Researcher: This site on the PNPLA domain of lysophospholipase NTE1 from Debaryomyces hansenii mixes strand backbone that needs hydrogen bonds, hydrophobic side chains that need cover, and scattered charges. A 72-residue minibinder has to suit them all.

The target: LVLGGGGSRGISHVGVVMALEKHGIPIDLIGGTSIGSFVGGLYAKDYNIVSIYGRAKRFAKRVSSWWRMVLDLTYPVTSYITGYEFNRGIWKIFGSSEIEDFWIRYFCNSTNITNSTMDIHESGFSWRFIRASMSLAGLLPPITYGGSMLLDGGYLDNLPVMEMK

The starting binder: PRFRIILIMDDDQSIVVVLDTDGNINIYEATVDDPDLGGDFTLTLVEEEEVESMDVSDRRLIEAALDLFRRN

This is the structural model for those sequences.
């Protein structure tokens, strides 16, 4: 469900943003996890809904297609190569932009498996922390930062299982 | 604006948190019937009893957003 849900949920998030704009509801703060960090970041960074739909949809299709191939479990090593391509894709969109410079105040989260915490990223390079928020164990390599190992923010519900290892 | 709107995009759902001028917090689950085309938009109030049953990650995200918002 994560891969299929991630792709579909990315489009759903875009739909919600479009609906909020249609009804004239301004957003004061955006927070995101995993694919939501990507969609939220796109909108917060440029404050331009017109371009977000196409970018989010194409990215979600690439991710869903790649996830489906990886979930066939033929090539688990492929995840490290895929992580490189994801890094480049995220860089292409976010570049050297910093979260604190976004048009809408924004944060994303990640699971810090070194400290067993949910880390909130409200500043710093957007590409780094959005990529960290999207790092599904076994599919994308974790992001190391500040002496910590960061994974997808959705793992907080499974933190006790991770700690058992 | 008097109302403050926090949008949280969780992997499972979109959550809209509304802070009114009295400090009351209302949490809504936001859904769109046709996500590809931005179809019918629905905000469903999450009752206080349902908030306690929310995923821990969602509750933590909401708490983090409120903390960030209160710090200016």
């Amino acid at each position: 469900l994560v891969l299929g849900g991630g792709g579909s949920r990315g489009i759903s998030h875009v739909g919600v943003v479009m609906a909020l704009e249609k009804h004239g509801i301004p957003i004061d703060l955006i927070g995101g996890t995993s694919i939501g960090s990507f969609v939220g970041g796109l909108y917060a960074k440029d404050y331009n809904i017109v371009s977000i739909y196409g970018r989010a949809k194409r990215f979600a299709k690439r991710v869903s297609s790649w996830w489906r191939m990886v979930l066939d479990l033929t090539y688990p090593v492929t995840s490290y190569i895929t992580g490189y391509e994801f890094n480049r894709g995220i860089w292409k969109i976010f570049g050297s932009s910093e979260i604190e410079d976004f048009w809408i105040r924004y944060f994303c989260n990640s699971t810090n498996i070194t400290n067993s915490t949910m880390d909130i990223h409200e500043s710093g390079f957007s590409w780094r922390f959005i990529r960290a928020s999207m790092s599904l164990a076994g599919l994308l390599p974790p992001i190391t930062y500040g002496g910590s190992m960061l994974l997808d923010g959705g793992y907080l519900d499974n933190l006790p299982v991770m700690e058992m290892k | 604006p008097r109302f403050r709107i926090i949008l949280i995009m969780d992997d499972d759902q979109s959550i809209v948190v509304v802070l009114d001028t009295d400090g009351n917090i209302n949490i809504y689950e936001a859904t769109v019937d046709d996500p590809d085309l931005g179809g019918d938009f629905t905000l469903t109030l999450v009752e206080e009893e349902e908030v306690e049953s929310m995923d821990v990650s969602d509750r933590r995200l909401i708490e983090a957003a409120l903390d960030l918002f209160r710090r200016n």

Modeller: Every structure and outcome here is computed, with no experimental check. The binder's first strand pairs with target residues D28 to T33, while its other strands and second helix cover the surfaces alongside. Each variant mutates the incumbent, the best binder so far, and is compared with it.

Researcher: Is D to E at position 36 harmful or helpful?

Modeller: Neither, in the prediction. The longer loop residue reaches target I11 and forms a salt bridge with target K57, but contacts slip elsewhere. The incumbent stays.

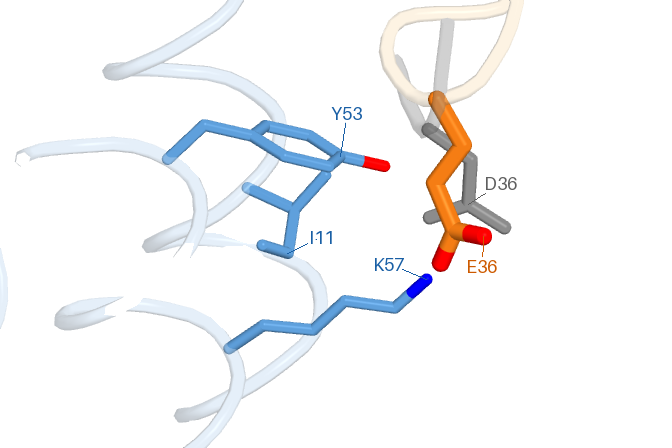
D to E at position 36 near target I11, Y53 and K57, with the old side chain gray, the new orange and target residues blue. The close-ups each come from a single predicted structure, whose polar contacts are dashed; the description keeps to bonds found in a majority of the models.

Researcher: Suppose I to V at position 6 and L to S at position 61 are introduced. What happens?

Modeller: Predicted binding changes little, so neither is kept. Binder V6 still meets target L29. In the second helix, serine keeps touching target F107 and swaps packing against target N109 for a hydrogen bond, perhaps an even trade.

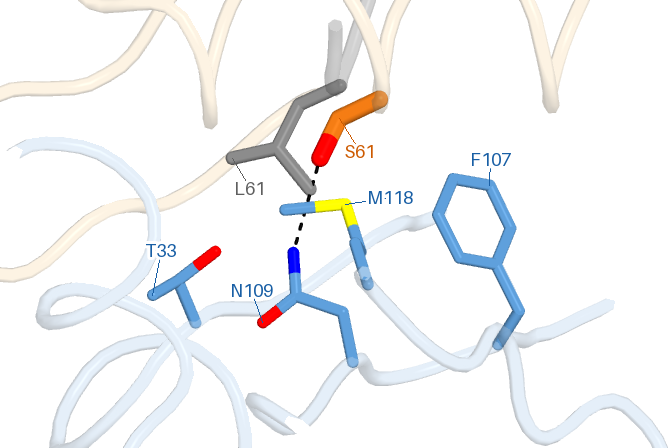
L to S at position 61, near target F107 and N109.

Researcher: Consider I to V at position 6 alone. Does it raise, lower or preserve binding?

Modeller: Preserves it, as modelled, leaving the incumbent in place. Either strand residue covers target L29, so isoleucine's extra carbon seems dispensable.

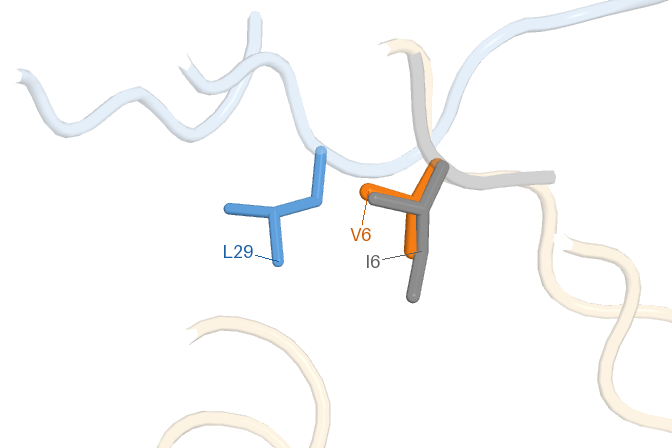
I to V at position 6, beside target L29.

Researcher: Tell me whether F to H at position 3 with V to R at position 56 affects binding.

Modeller: It isn't predicted to, so both are dropped. Either loop residue at 3 only grazes target D28. The helix arginine forms a salt bridge with target D157, but binder S57 loses its hydrogen bond there, possibly cancelling the gain.

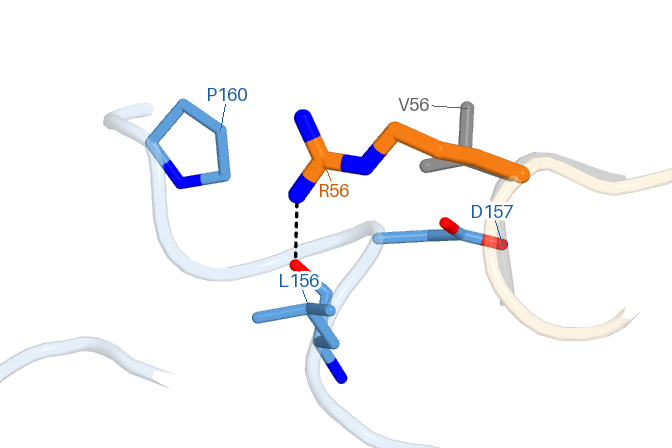
V to R at position 56, near target L156 and D157.

Researcher: Assuming a variant with L to V at position 7 and V to H at position 32 is built, does it beat the incumbent?

Modeller: Probably not; they are computed to be even. The shorter V7 keeps the binder's strand pairing but loses target L20, while the third-strand histidine adds a backbone hydrogen bond with target S12.

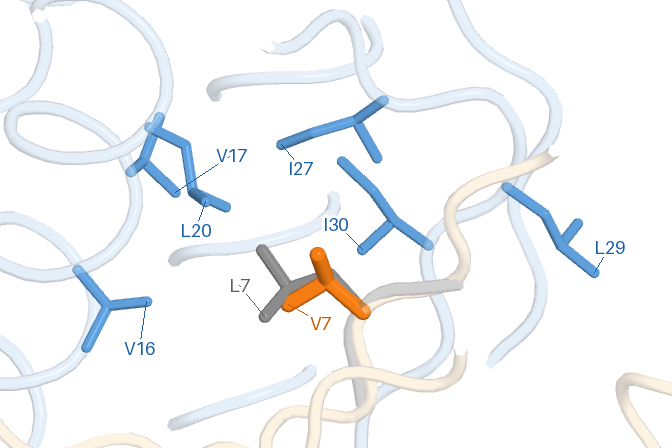
L to V at position 7, near target L20 and I27.

Researcher: Is D to S at position 10 harmful or helpful?

Modeller: Helpful, by the prediction, and it joins the incumbent. The loop aspartate hardly reaches target H13 and T33, whereas serine makes a backbone hydrogen bond with that histidine. A small, neutral residue may settle closer.

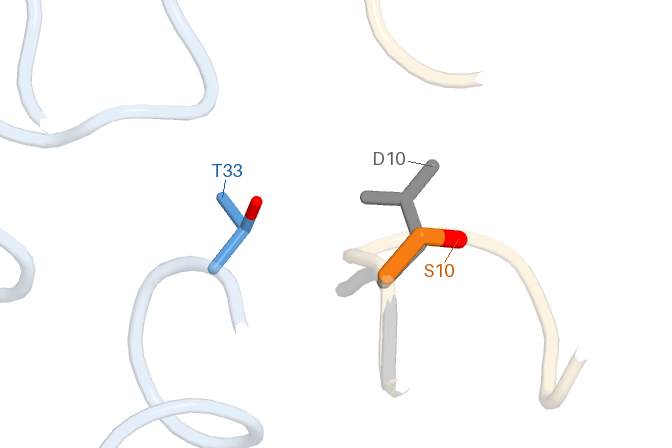
D to S at position 10, beside target T33.

Researcher: Suppose D to E at position 12 and L to W at position 68 go in. What follows?

Modeller: Predicted binding improves slightly, and both are kept. Loop position 12 retains its backbone hydrogen bond with target R9. The broad tryptophan ring on the helix lies against target L29 and R105, giving up F107 and E122. Neither mutation can take sole credit.

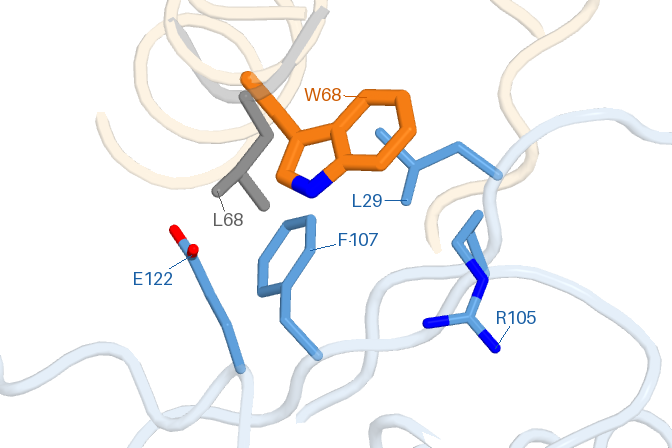
L to W at position 68, near target L29, R105, F107 and E122.

Researcher: Consider S to V at position 14 with L to F at position 61. Does binding rise, fall or hold?

Modeller: It is expected to hold, so the incumbent stands. The second-strand valine replaces a hydrogen bond to target H13 with packing. Phenylalanine spreads beyond target N109 to neighbours including F107 and I120, yet the pair gains nothing overall.

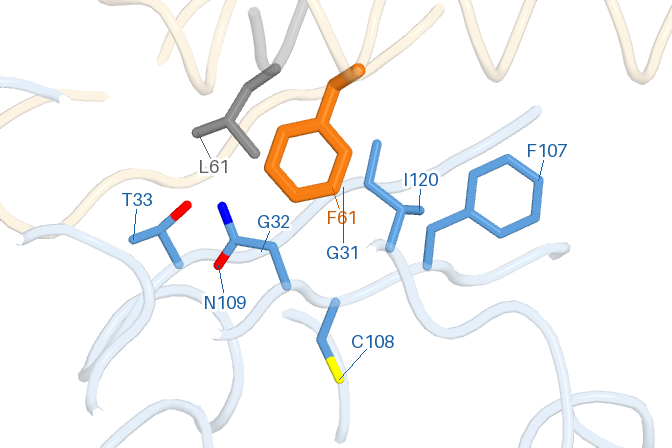
L to F at position 61, near target G31, F107, N109 and I120.

Researcher: Tell me whether M to F at position 9 with A to G at position 65 matters.

Modeller: It seems to: predicted binding weakens sharply. The first-strand phenylalanine gains target V17 and I30 but loses V39, glycine loses target F107, and the binder shifts. A rigid ring may fit poorly, or glycine may loosen the helix.

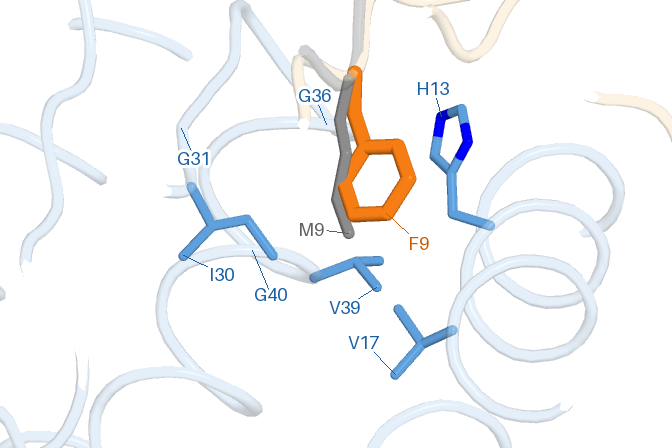
M to F at position 9, among target H13, V17, I30 and V39.

Researcher: Would I to V at position 8 with Q to G at position 13 beat the incumbent?

Modeller: Probably not; it is predicted to fall short. Both positions only brush the target before and after, so their contacts explain little. Glycine might slacken the loop, where binder E12 loses its backbone hydrogen bond with target R9.

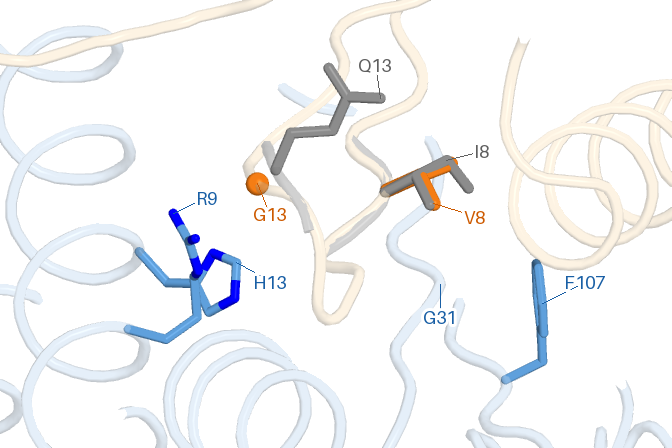
Q to G at position 13 and I to V at position 8, near target R9, H13, G31 and F107.

Researcher: Is M to Q at position 9 harmful or helpful?

Modeller: Very harmful, as modelled. Glutamine keeps the strand pairing and hydrogen-bonds to the backbone of target H13, but loses target V39 and G40. Burying a polar amide where methionine fits is probably costly.

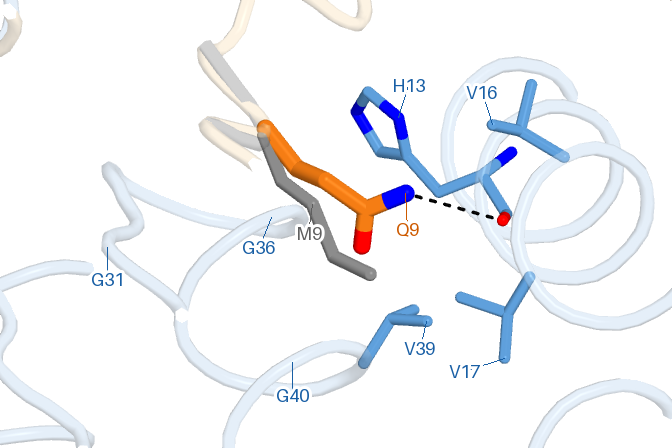
M to Q at position 9, among target H13, G36, V39 and G40.

Researcher: Suppose D to S at position 55 is introduced. What happens to binding?

Modeller: It is predicted to improve, giving a new incumbent. The loop aspartate sits near target D157, also negative. Serine scarcely touches that residue, so relief of repulsion is the likely reason.

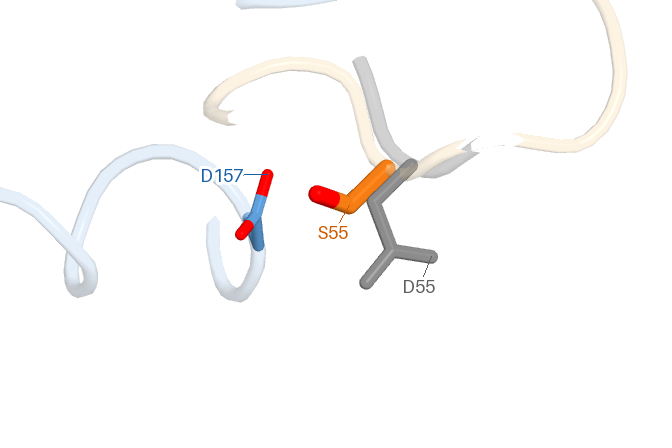
D to S at position 55, beside target D157.

Researcher: Consider I to V at position 8 with F to L at position 41. Is binding raised, lowered or preserved?

Modeller: Preserved, in the prediction, and neither is adopted. Position 8 still only skims target G31. On the fourth strand, leucine covers target A19, L20 and H23 as phenylalanine does, suggesting the ring is optional.

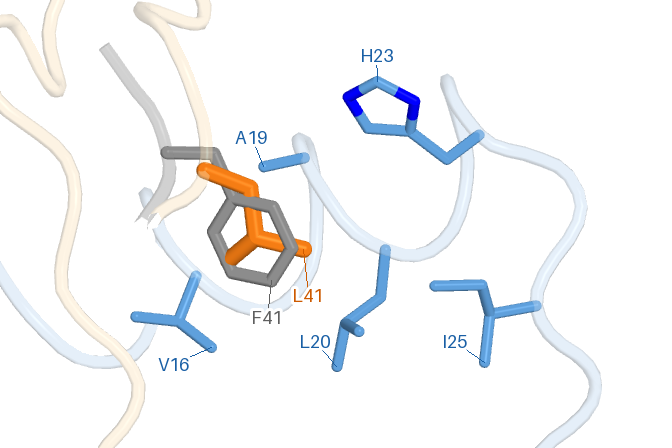
F to L at position 41, near target A19, L20, H23 and I25.

Researcher: Tell me whether I to L at position 8 with F to L at position 41 changes binding.

Modeller: It isn't expected to, and the incumbent remains. Binder L8 now rests against target G31 and F107, while position 41 keeps its partners. The added packing brings no evident benefit here.

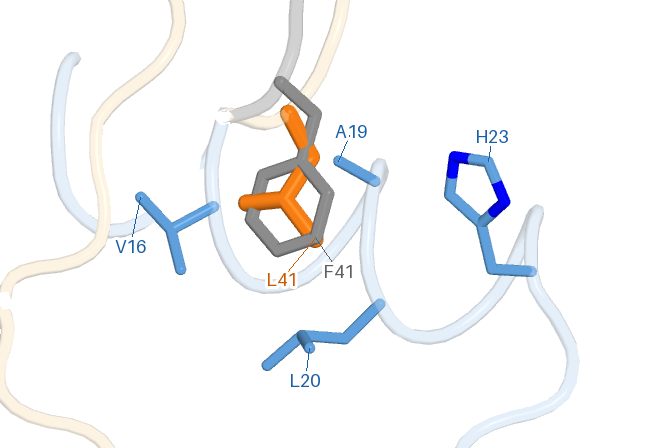
F to L at position 41, near target V16, A19, L20 and H23.

Researcher: Assuming S to H at position 14 and F to Y at position 41 are combined, does that beat the incumbent?

Modeller: Probably not; modelled binding is weaker. Both keep their partners, with histidine adding target S12 and tyrosine target I25. However, binder S10 and E12 lose backbone hydrogen bonds to the target, so added bulk may displace their loop.

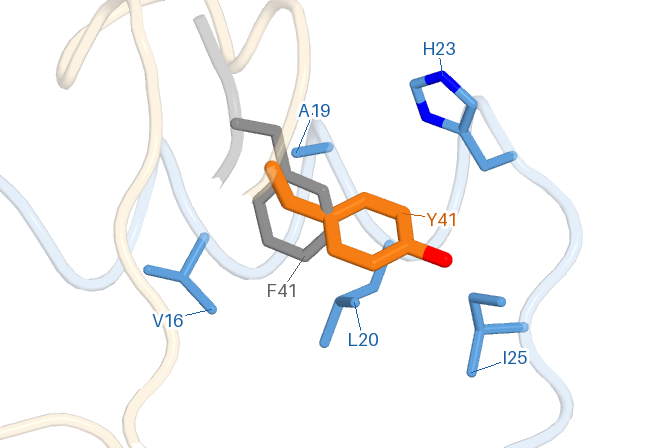
F to Y at position 41, near target A19, L20, H23 and I25.

Researcher: Is I to V at position 6 with I to L at position 8 harmful or helpful?

Modeller: Slightly helpful, by the prediction, and both carry forward. Valine keeps target L29, while leucine settles against target G31 and F107. That packing may help, but each mutation also appears in tied variants, so the cause is uncertain.

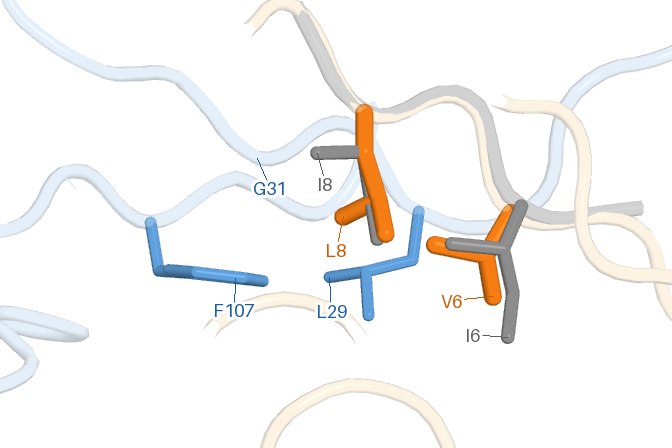
I to L at position 8 and I to V at position 6, near target L29, G31 and F107.

Researcher: Suppose S to P at position 57 and A to V at position 64 are introduced. What then?

Modeller: Little change is predicted, so neither helix mutation stays. Proline trades hydrogen bonds with target D157 for contact with target G154. Valine meets target F107 and I120, just as alanine does.

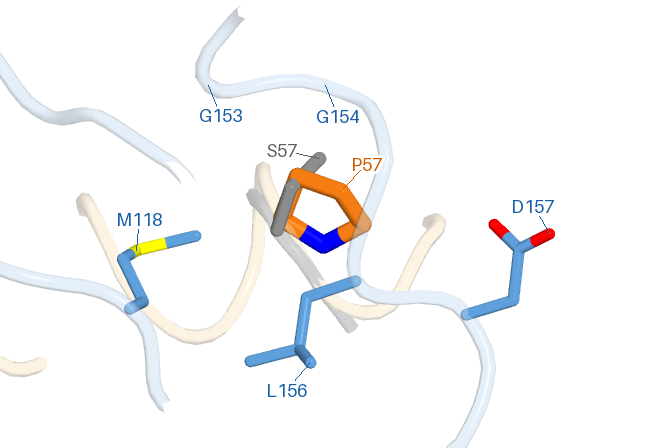
S to P at position 57, near target G154 and D157.

Researcher: Consider D to F at position 36. Does it raise, lower or preserve binding?

Modeller: Preserves it, as computed, so aspartate stays. The ring exchanges a hydrogen bond to target Y53 for packing against target I11 and Y53, apparently of similar worth.

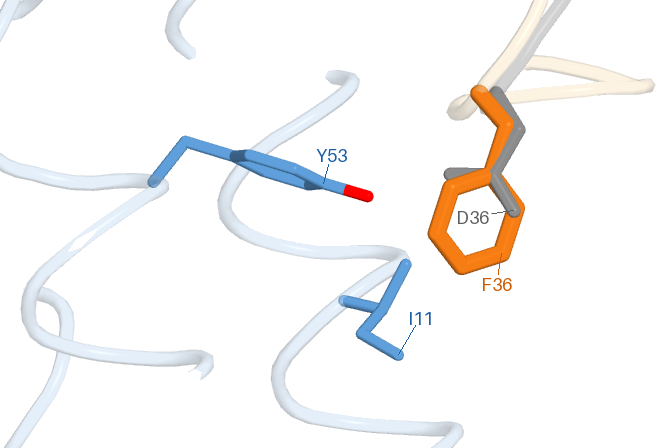
D to F at position 36, beside target I11 and Y53.

Researcher: Which design is best overall?

Modeller: This incumbent: PRFRIVLLMSDEQSIVVVLDTDGNINIYEATVDDPDLGGDFTLTLVEEEEVESMSVSDRRLIEAALDWFRRN

It carries V6, L8, S10, E12, S55 and W68. Its interface is confidently modelled, and its predicted binding is far better than the start's.

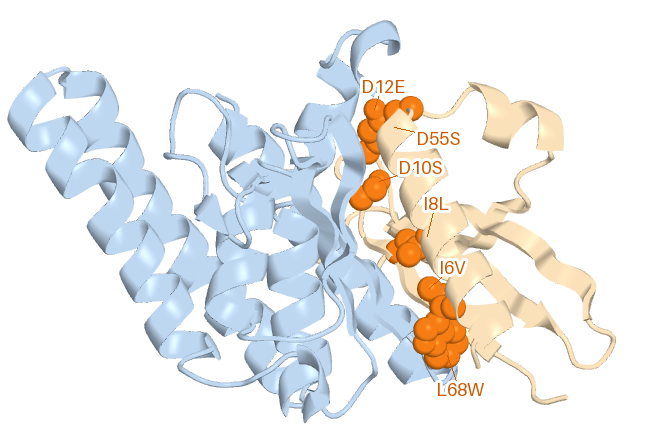
The final complex, with the target pale blue, the binder pale orange and side chains that differ from the start as orange spheres.

Researcher: What does this target want from a binder?

Modeller: The predictions favor a hydrophobic first strand paired to the target through binder positions 5, 7 and 9, with methionine at 9 reaching target V39 and G40. They also favor small, neutral serine over aspartate at binder positions 10 and 55, near target H13 and D157.

Nonpolar side chains at binder positions 41, 61, 64 and 68 supply the flanking contacts with some latitude: leucine appears to serve at 41, and even serine at 61. Extra contacts alone often bring no predicted gain.

Above all, the predictions argue against polar glutamine at 9, or phenylalanine there combined with glycine at 65. They also disfavor binder V8 with G13, and H14 with Y41, pairs that may disturb the loop beside target R9 and H13.